Nanobody edits against an IscA/HesB family protein

The target is an IscA/HesB family protein from Desulfatitalea.

Target sequence: MLNVTDAAQERIARFFDDNEIKPIRVFMASRCGGSQMALALDSIHPDDATFEFAGIQYVVDKVFLELAQPIEIDFAGEGFKVTTALPSNGGCGGCGSSESCCS

Starting nanobody, numbered sequentially along the chain: QVQLVESGGGLVQSGDSLRLSCTASGRTAGLYIMGWYRQAPGKRRELVADIDSDRGANYADSVKGRFTISRDNTKDTVYLQMNSLKPEDTAVYYCNAYDRAVDLHYWGKGTQVTVSS

Here is the predicted structure of the unmutated complex.
Amino acid sequence: MLNVTDAAQERIARFFDDNEIKPIRVFMASRCGGSQMALALDSIHPDDATFEFAGIQYVVDKVFLELAQPIEIDFAGEGFKVTTALPSNGGCGGCGSSESCCS
Amino acid sequence: QVQLVESGGGLVQSGDSLRLSCTASGRTAGLYIMGWYRQAPGKRRELVADIDSDRGANYADSVKGRFTISRDNTKDTVYLQMNSLKPEDTAVYYCNAYDRAVDLHYWGKGTQVTVSS
Repeated sequence: MLNVTDAAQERIARFFDDNEIKPIRVFMASRCGGSQMALALDSIHPDDATFEFAGIQYVVDKVFLELAQPIEIDFAGEGFKVTTALPSNGGCGGCGSSESCCS
Repeated sequence: QVQLVESGGGLVQSGDSLRLSCTASGRTAGLYIMGWYRQAPGKRRELVADIDSDRGANYADSVKGRFTISRDNTKDTVYLQMNSLKPEDTAVYYCNAYDRAVDLHYWGKGTQVTVSS
């Protein structure tokens, strides 16, 4: 299951007003010694599940999707907010400018 | 939009070194984090190393002490020095960049690194 809120769809559409349309990949990025969900421009790979909202394709690795679903992509005024059923292990939320926030 | 181009991959023997380069072009002003992921056949793509524009490098445990990431902000280029290569380092290495202004990442096409025993 992947859901994309209207706010996130609108923000991505605005990005593509000035840029070439490409699929949006949901993936796990490394951050502060942990992992956090992130979005990337990418192409569709054979092992992806694909979703479409308002003419934009979203892709997620099938194995990862089974572990992380339900996934929701939202946008709040500061950036994309991606929620998942997986526990967040990037939970050092007070991570300021210090590169040692997760040590 | 940003384009990432990797170079420097190849076939080497166990114990050898390689240096990868990734150059960003296009609207690069917002790029904050650049780095490397790798993907071996049948495995998920995993972080190898990344580095932010101010400082602060992160490394996967499997490469600490062997790989060094560096960055030249004037050329929008990130480098990965890979020493003491092992067969298990064999993978396609992908450049990844994070644009803080739009909160989106970009992927490169990848460069093959093969380490024979």

All structures and changes in binding described here are computed predictions, not measurements.

Design 1. What does Tyr98Glu/Asp103Ile/His105Ile do to the starting binder, the first baseline? Prediction: It ranks far worse, and no reliable binding pose emerges. All three positions lie in CDR3. In the baseline, Tyr98 grazes target Arg31, while Asp103 lies against target Gly79 and Phe80 and hydrogen-bonds to the Phe80 backbone. His105 rests on target Phe27 and Ala40 and pairs its backbone with Leu39 and Leu41. Isoleucine has no side-chain hydrogen-bonding groups, which may matter, but the three effects cannot be separated.

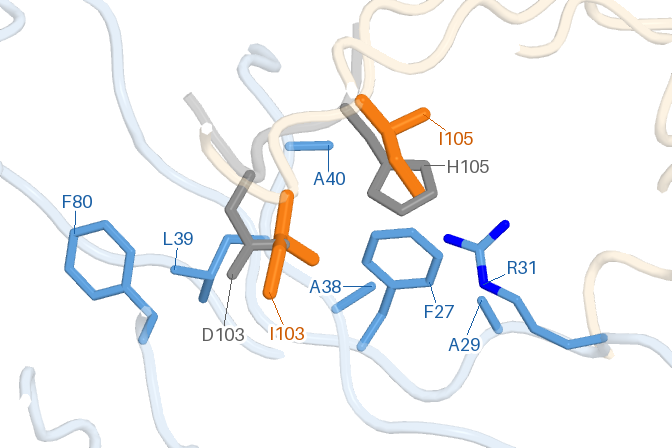
His105Ile and Asp103Ile near target Phe27, Ala40 and Phe80, with old side chains gray, new ones orange and target residues blue. These views use one predicted model apiece and draw its polar contacts as dashes; the text follows the consensus of the predictions, so the two can differ.

Design 2. How does Tyr106Phe in CDR3 fare? Prediction: The edit is predicted to be neutral, and Tyr106 stays. Either ring sits against target Leu41, so the hydroxyl appears dispensable at this hydrophobic contact.

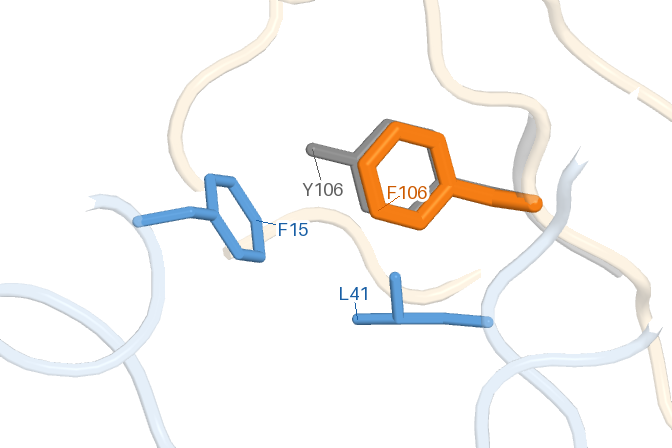
Tyr106Phe with target Phe15 and Leu41.

Design 3. What follows from Tyr98Trp/Asp103Glu/His105Ile? Prediction: The design ranks far worse, again without a dependable pose. Glutamate keeps the charge of Asp103 but is longer, and tryptophan adds bulk near target Arg31. His105Ile, shared with design 1, is a suspect but is never tested alone.

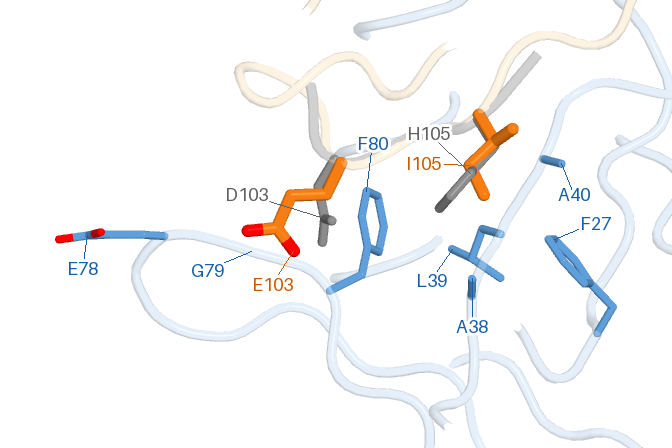
His105Ile and Asp103Glu with target Phe27, Ala40, Gly79 and Phe80.

Design 4. Where does Arg27Tyr/Asp50Tyr/Asp103Phe rank? Prediction: It falls far below the baseline, and its placement on the target is uncertain. Arg27 in CDR1 only brushes target Asp18 and Asn19, as Asp50 in CDR2 does target Ser30. Asp103 has the firmest contacts of the three, and a phenyl ring cannot hydrogen-bond to the target backbone as a carboxylate can. Any of the new rings could contribute, however.

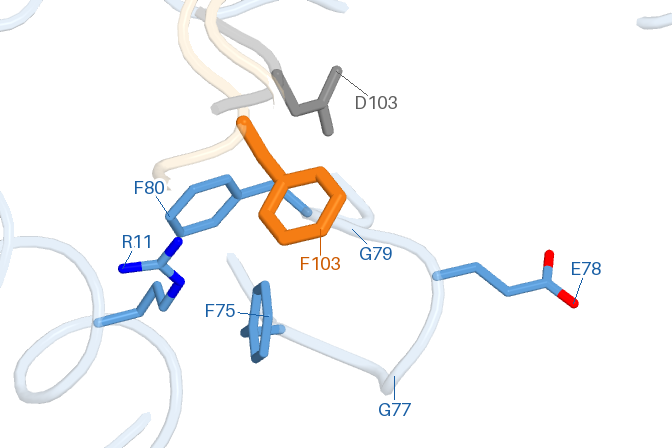
Asp103Phe with target Glu78, Gly79 and Phe80.

Design 5. What is the effect of Gly56Ser/Val102Thr/Asp103Ser? Prediction: The combination is predicted to be deleterious. Position 56 in CDR2 makes no lasting contact either way, and Thr102 in CDR3 meets target Phe15 as valine does. Ser103 loses the hydrogen bond to target Phe80 and only skims that patch, although binder Gln1 gains contact with target Glu20. Serine may be too short, but a more polar residue beside Phe15 could also carry a cost.

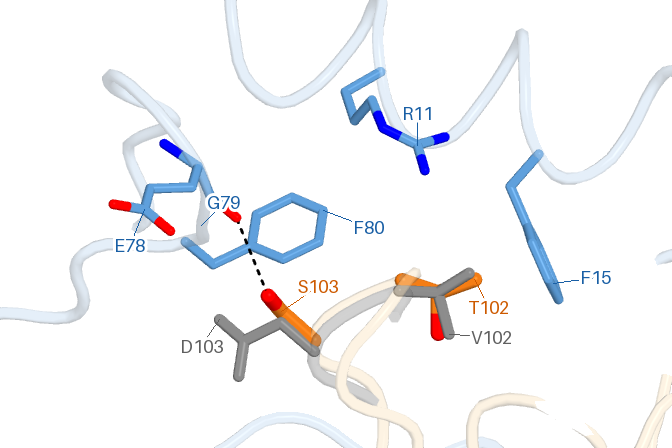
Asp103Ser and Val102Thr with target Phe15, Gly79 and Phe80.

Design 6. What happens with His105Leu alone? Prediction: It ranks worse. Leucine keeps the packing on target Phe27 and Ala40 and the backbone bonds to Leu39 and Leu41. Yet the pose shifts, and binder Gln1 loses its hydrogen bond to the target Glu20 backbone. The flat, polar histidine ring may seat the binder in a way that hydrophobic bulk does not.

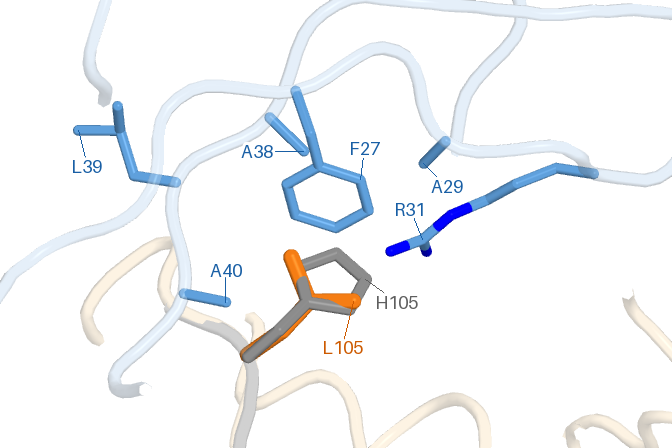
His105Leu with target Phe27, Leu39 and Ala40.

Design 7. How does Gly56Ser do by itself? Prediction: It is predicted to be neutral and is not kept. Serine grazes target Arg31, and binder Asp50 now rests against that residue too, with no evident benefit. This suggests that the loss in design 5 comes from its CDR3 edits.

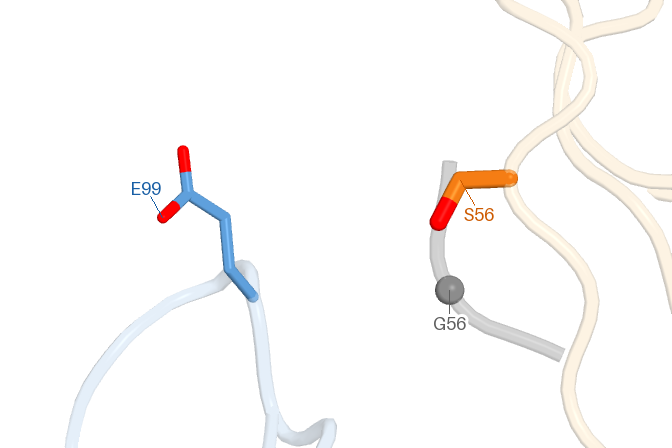
Gly56Ser with target Glu99.

Design 8. What does Asp52Thr/Asn58Phe/Ala101Glu bring? Prediction: It ranks better, and all three edits enter the baseline. In CDR2, Phe58 lies against target Cys32, where asparagine has no stable contact, while position 52 stays off the target. In CDR3, Glu101 gives up alanine's faint contact with target Arg11. The ring on cysteine is the visible gain, but this design cannot show which edit is responsible.

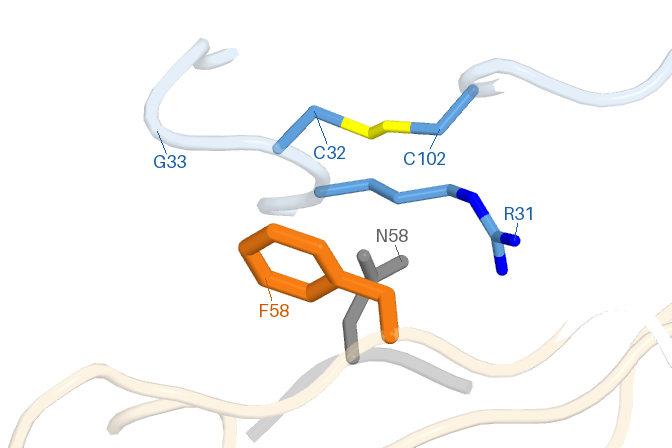
Asn58Phe with target Arg31, Cys32 and Gly33.

Design 9. How does Asn96Pro, at the base of CDR3, compare with the baseline? Prediction: The edit is predicted to be deleterious. The light touch on target Phe27 disappears. Binder His105 gains a hydrogen bond to the target Leu39 backbone, but binder Val102 comes off target Phe15. Proline restricts the backbone and lacks an amide hydrogen, so it may reshape the loop.

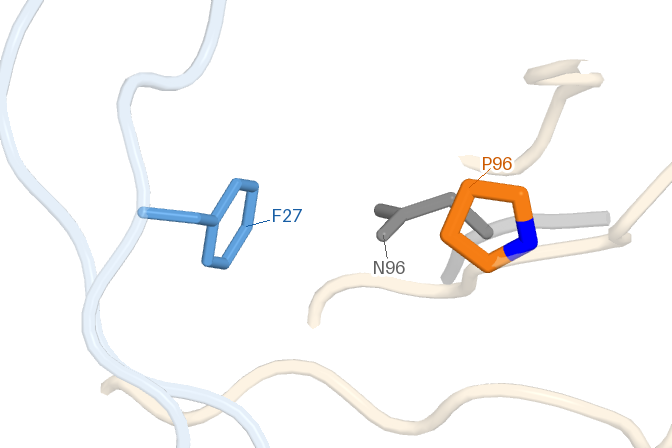
Asn96Pro with target Phe27.

Design 10. What comes of Asp50Glu/Ala57Ser/Phe58Pro, all in CDR2? Prediction: The design ranks worse. Glu50 forms a salt bridge with target Arg31, but Pro58 leaves target Cys32, and position 57 stays out of contact. The pose moves, and binder Gln1 loses its bond to target Glu20. Proline may distort this stretch of backbone, though it is not tested separately.

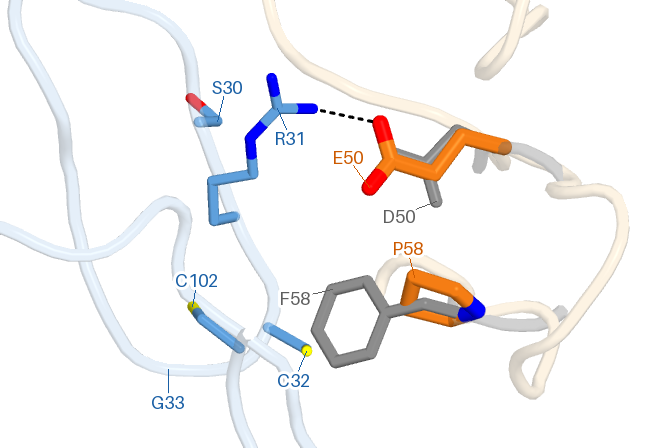
Asp50Glu and Phe58Pro with target Ser30, Arg31 and Cys32.

Design 11. What does the reversion Phe58Asn do? Prediction: It ranks about level with the baseline, which keeps Phe58. Asparagine only brushes target Arg31 and Cys32, and the pose shifts. The ring therefore seems inessential at this stage. The gain in design 8 may owe something to Thr52 or Glu101, although their contacts do not explain how.

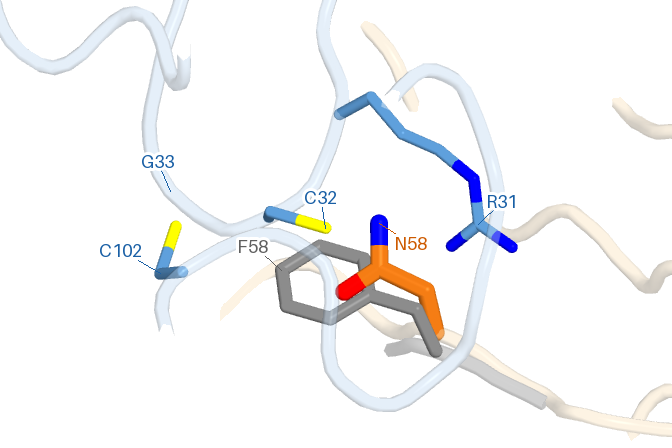
Phe58Asn with target Arg31, Cys32 and Gly33.

Design 12. How does Gly56Arg fare? Prediction: The edit is predicted to be beneficial and joins the baseline. Neither glycine nor arginine holds a persistent contact with the target here, so the contacts leave the gain unexplained.

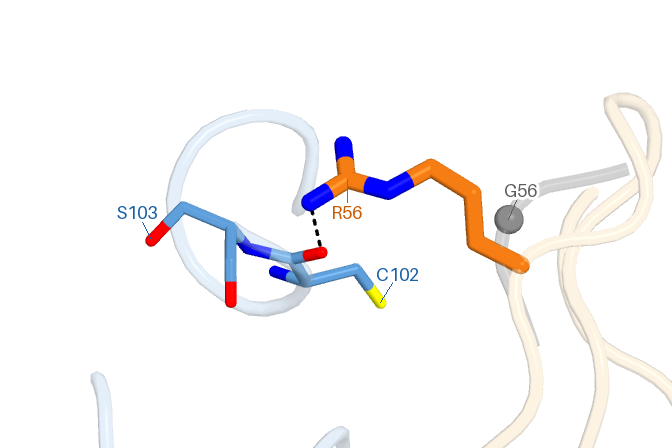
Gly56Arg with target Cys102 and Ser103.

Design 13. What about Asp50Glu alone? Prediction: It ranks better and is carried forward. Aspartate only skims target Ser30, Arg31 and Cys32. Glutamate lies against Ser30, hydrogen-bonds to it, and also bonds to the backbone of Cys32 and Gly33. One extra methylene plausibly brings the carboxylate within reach of this loop. In this new baseline, binder Arg56 also contacts target Cys102, and binder Tyr98, Asp103 and His105 all engage target Arg31.

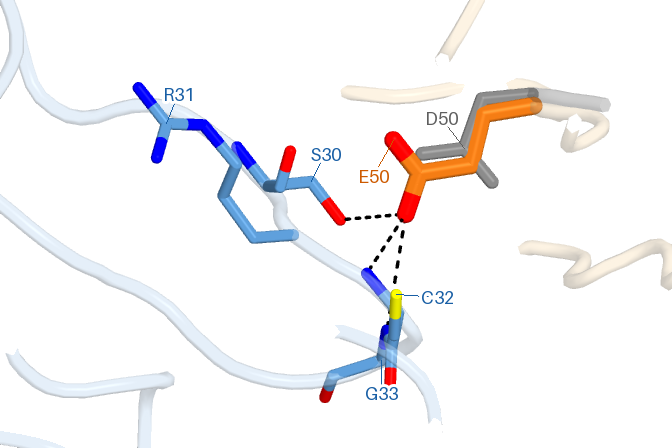
Asp50Glu with target Ser30, Arg31, Cys32 and Gly33.

Design 14. What results from Tyr98Trp/Asp103Gly/Tyr106Glu? Prediction: The design ranks far worse. Trp98 only grazes target Arg31, on which tyrosine packs. Gly103 loses the salt bridge to Arg31 and the hydrogen bond to target Phe80, and Glu106 puts a charge against hydrophobic target Leu41. Binder Leu104 gains contact with Leu41, but binder Glu50 lets go of target Ser30. The loss probably reflects a loosened polar network, with no one edit isolated.

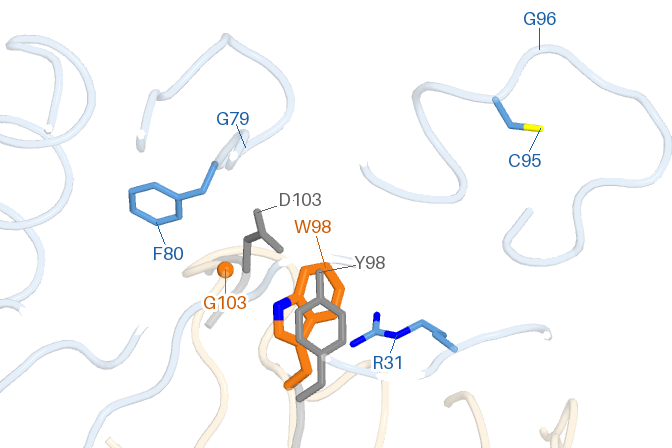
Asp103Gly and Tyr98Trp with target Arg31, Gly79 and Phe80.

Design 15. Where does Glu50Asp/Arg56Thr/His105Tyr land? Prediction: The set is predicted to be strongly deleterious. Asp50 loses glutamate's hydrogen bonds, and Thr56 loses arginine's packing and hydrogen bond with target Cys102. Tyr105 keeps the backbone pairing and spreads onto target Ala29, Ala38 and Leu39, but lacks histidine's bond to Arg31. Binder Tyr98 also leaves that arginine. The wider packing apparently fails to offset these losses, though the effect of Tyr105 alone is unknown.

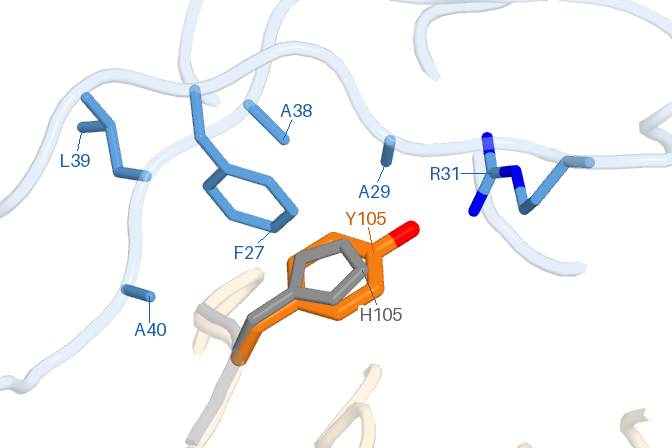
His105Tyr with target Phe27, Ala29, Arg31 and Ala38.

Design 16. What is the effect of Phe58Met? Prediction: It ranks far worse. Methionine still lies against target Cys32, but binder Glu50 loses its contacts with target Ser30 and its bond to the Cys32 backbone. The rigid ring may help hold this loop against Glu50. That would fit the neutral result for asparagine in design 11, whose baseline still has Asp50.

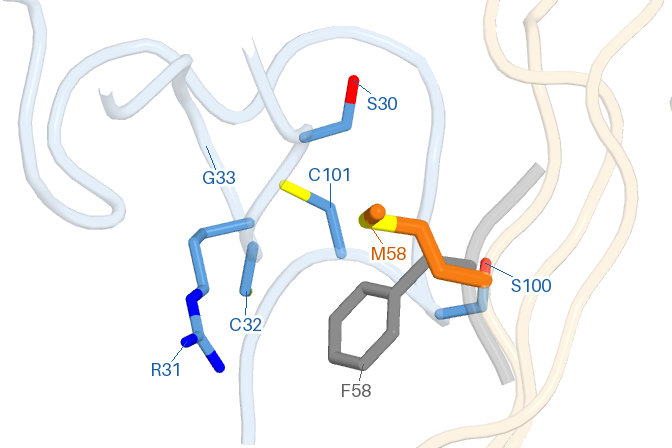
Phe58Met with target Ser30, Arg31, Cys32 and Gly33.

The best overall is design 13, carrying Asp50Glu/Asp52Thr/Gly56Arg/Asn58Phe/Ala101Glu. It ranks far better than the start, and its interface is predicted with confidence.

Final sequence: QVQLVESGGGLVQSGDSLRLSCTASGRTAGLYIMGWYRQAPGKRRELVAEITSDRRAFYADSVKGRFTISRDNTKDTVYLQMNSLKPEDTAVYYCNAYDREVDLHYWGKGTQVTVSS

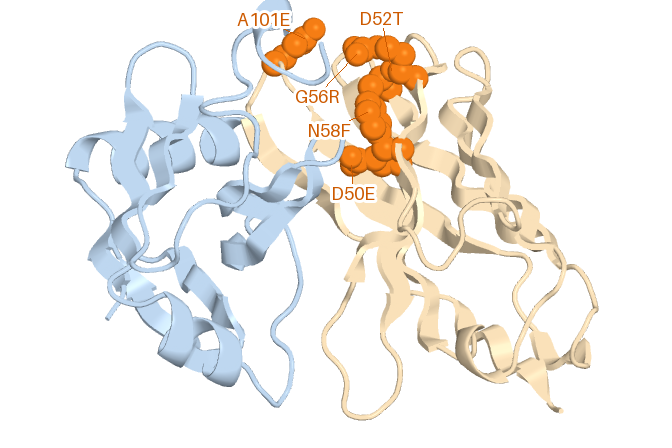
The final complex, with the target pale blue, the binder pale orange and side chains that differ from the start as orange spheres.

Against this target, the predictions favor keeping the CDR3 core. Binder Val102, Leu104, Tyr106 and framework Trp107 supply nonpolar surface for target Phe15, Phe27, Leu39, Leu41 and Phe80, and phenylalanine also serves at 106. His105 pairs with the target strand at Leu39 and Leu41, and is preferred to leucine. Asp103 links target Arg31 to the Phe80 backbone, and every design replacing it ranks worse, though always alongside other edits.

In CDR2, the predictions favor glutamate's reach at 50 for the target stretch from Ser30 to Gly33, phenylalanine at 58 beside Cys32, and arginine at 56 near Cys102. Thr52 and Glu101 are retained without separate evidence. The predictions disfavor proline at 96, methionine at 58 beside Glu50, and combinations that strip away the polar contacts around target Ser30 and Arg31.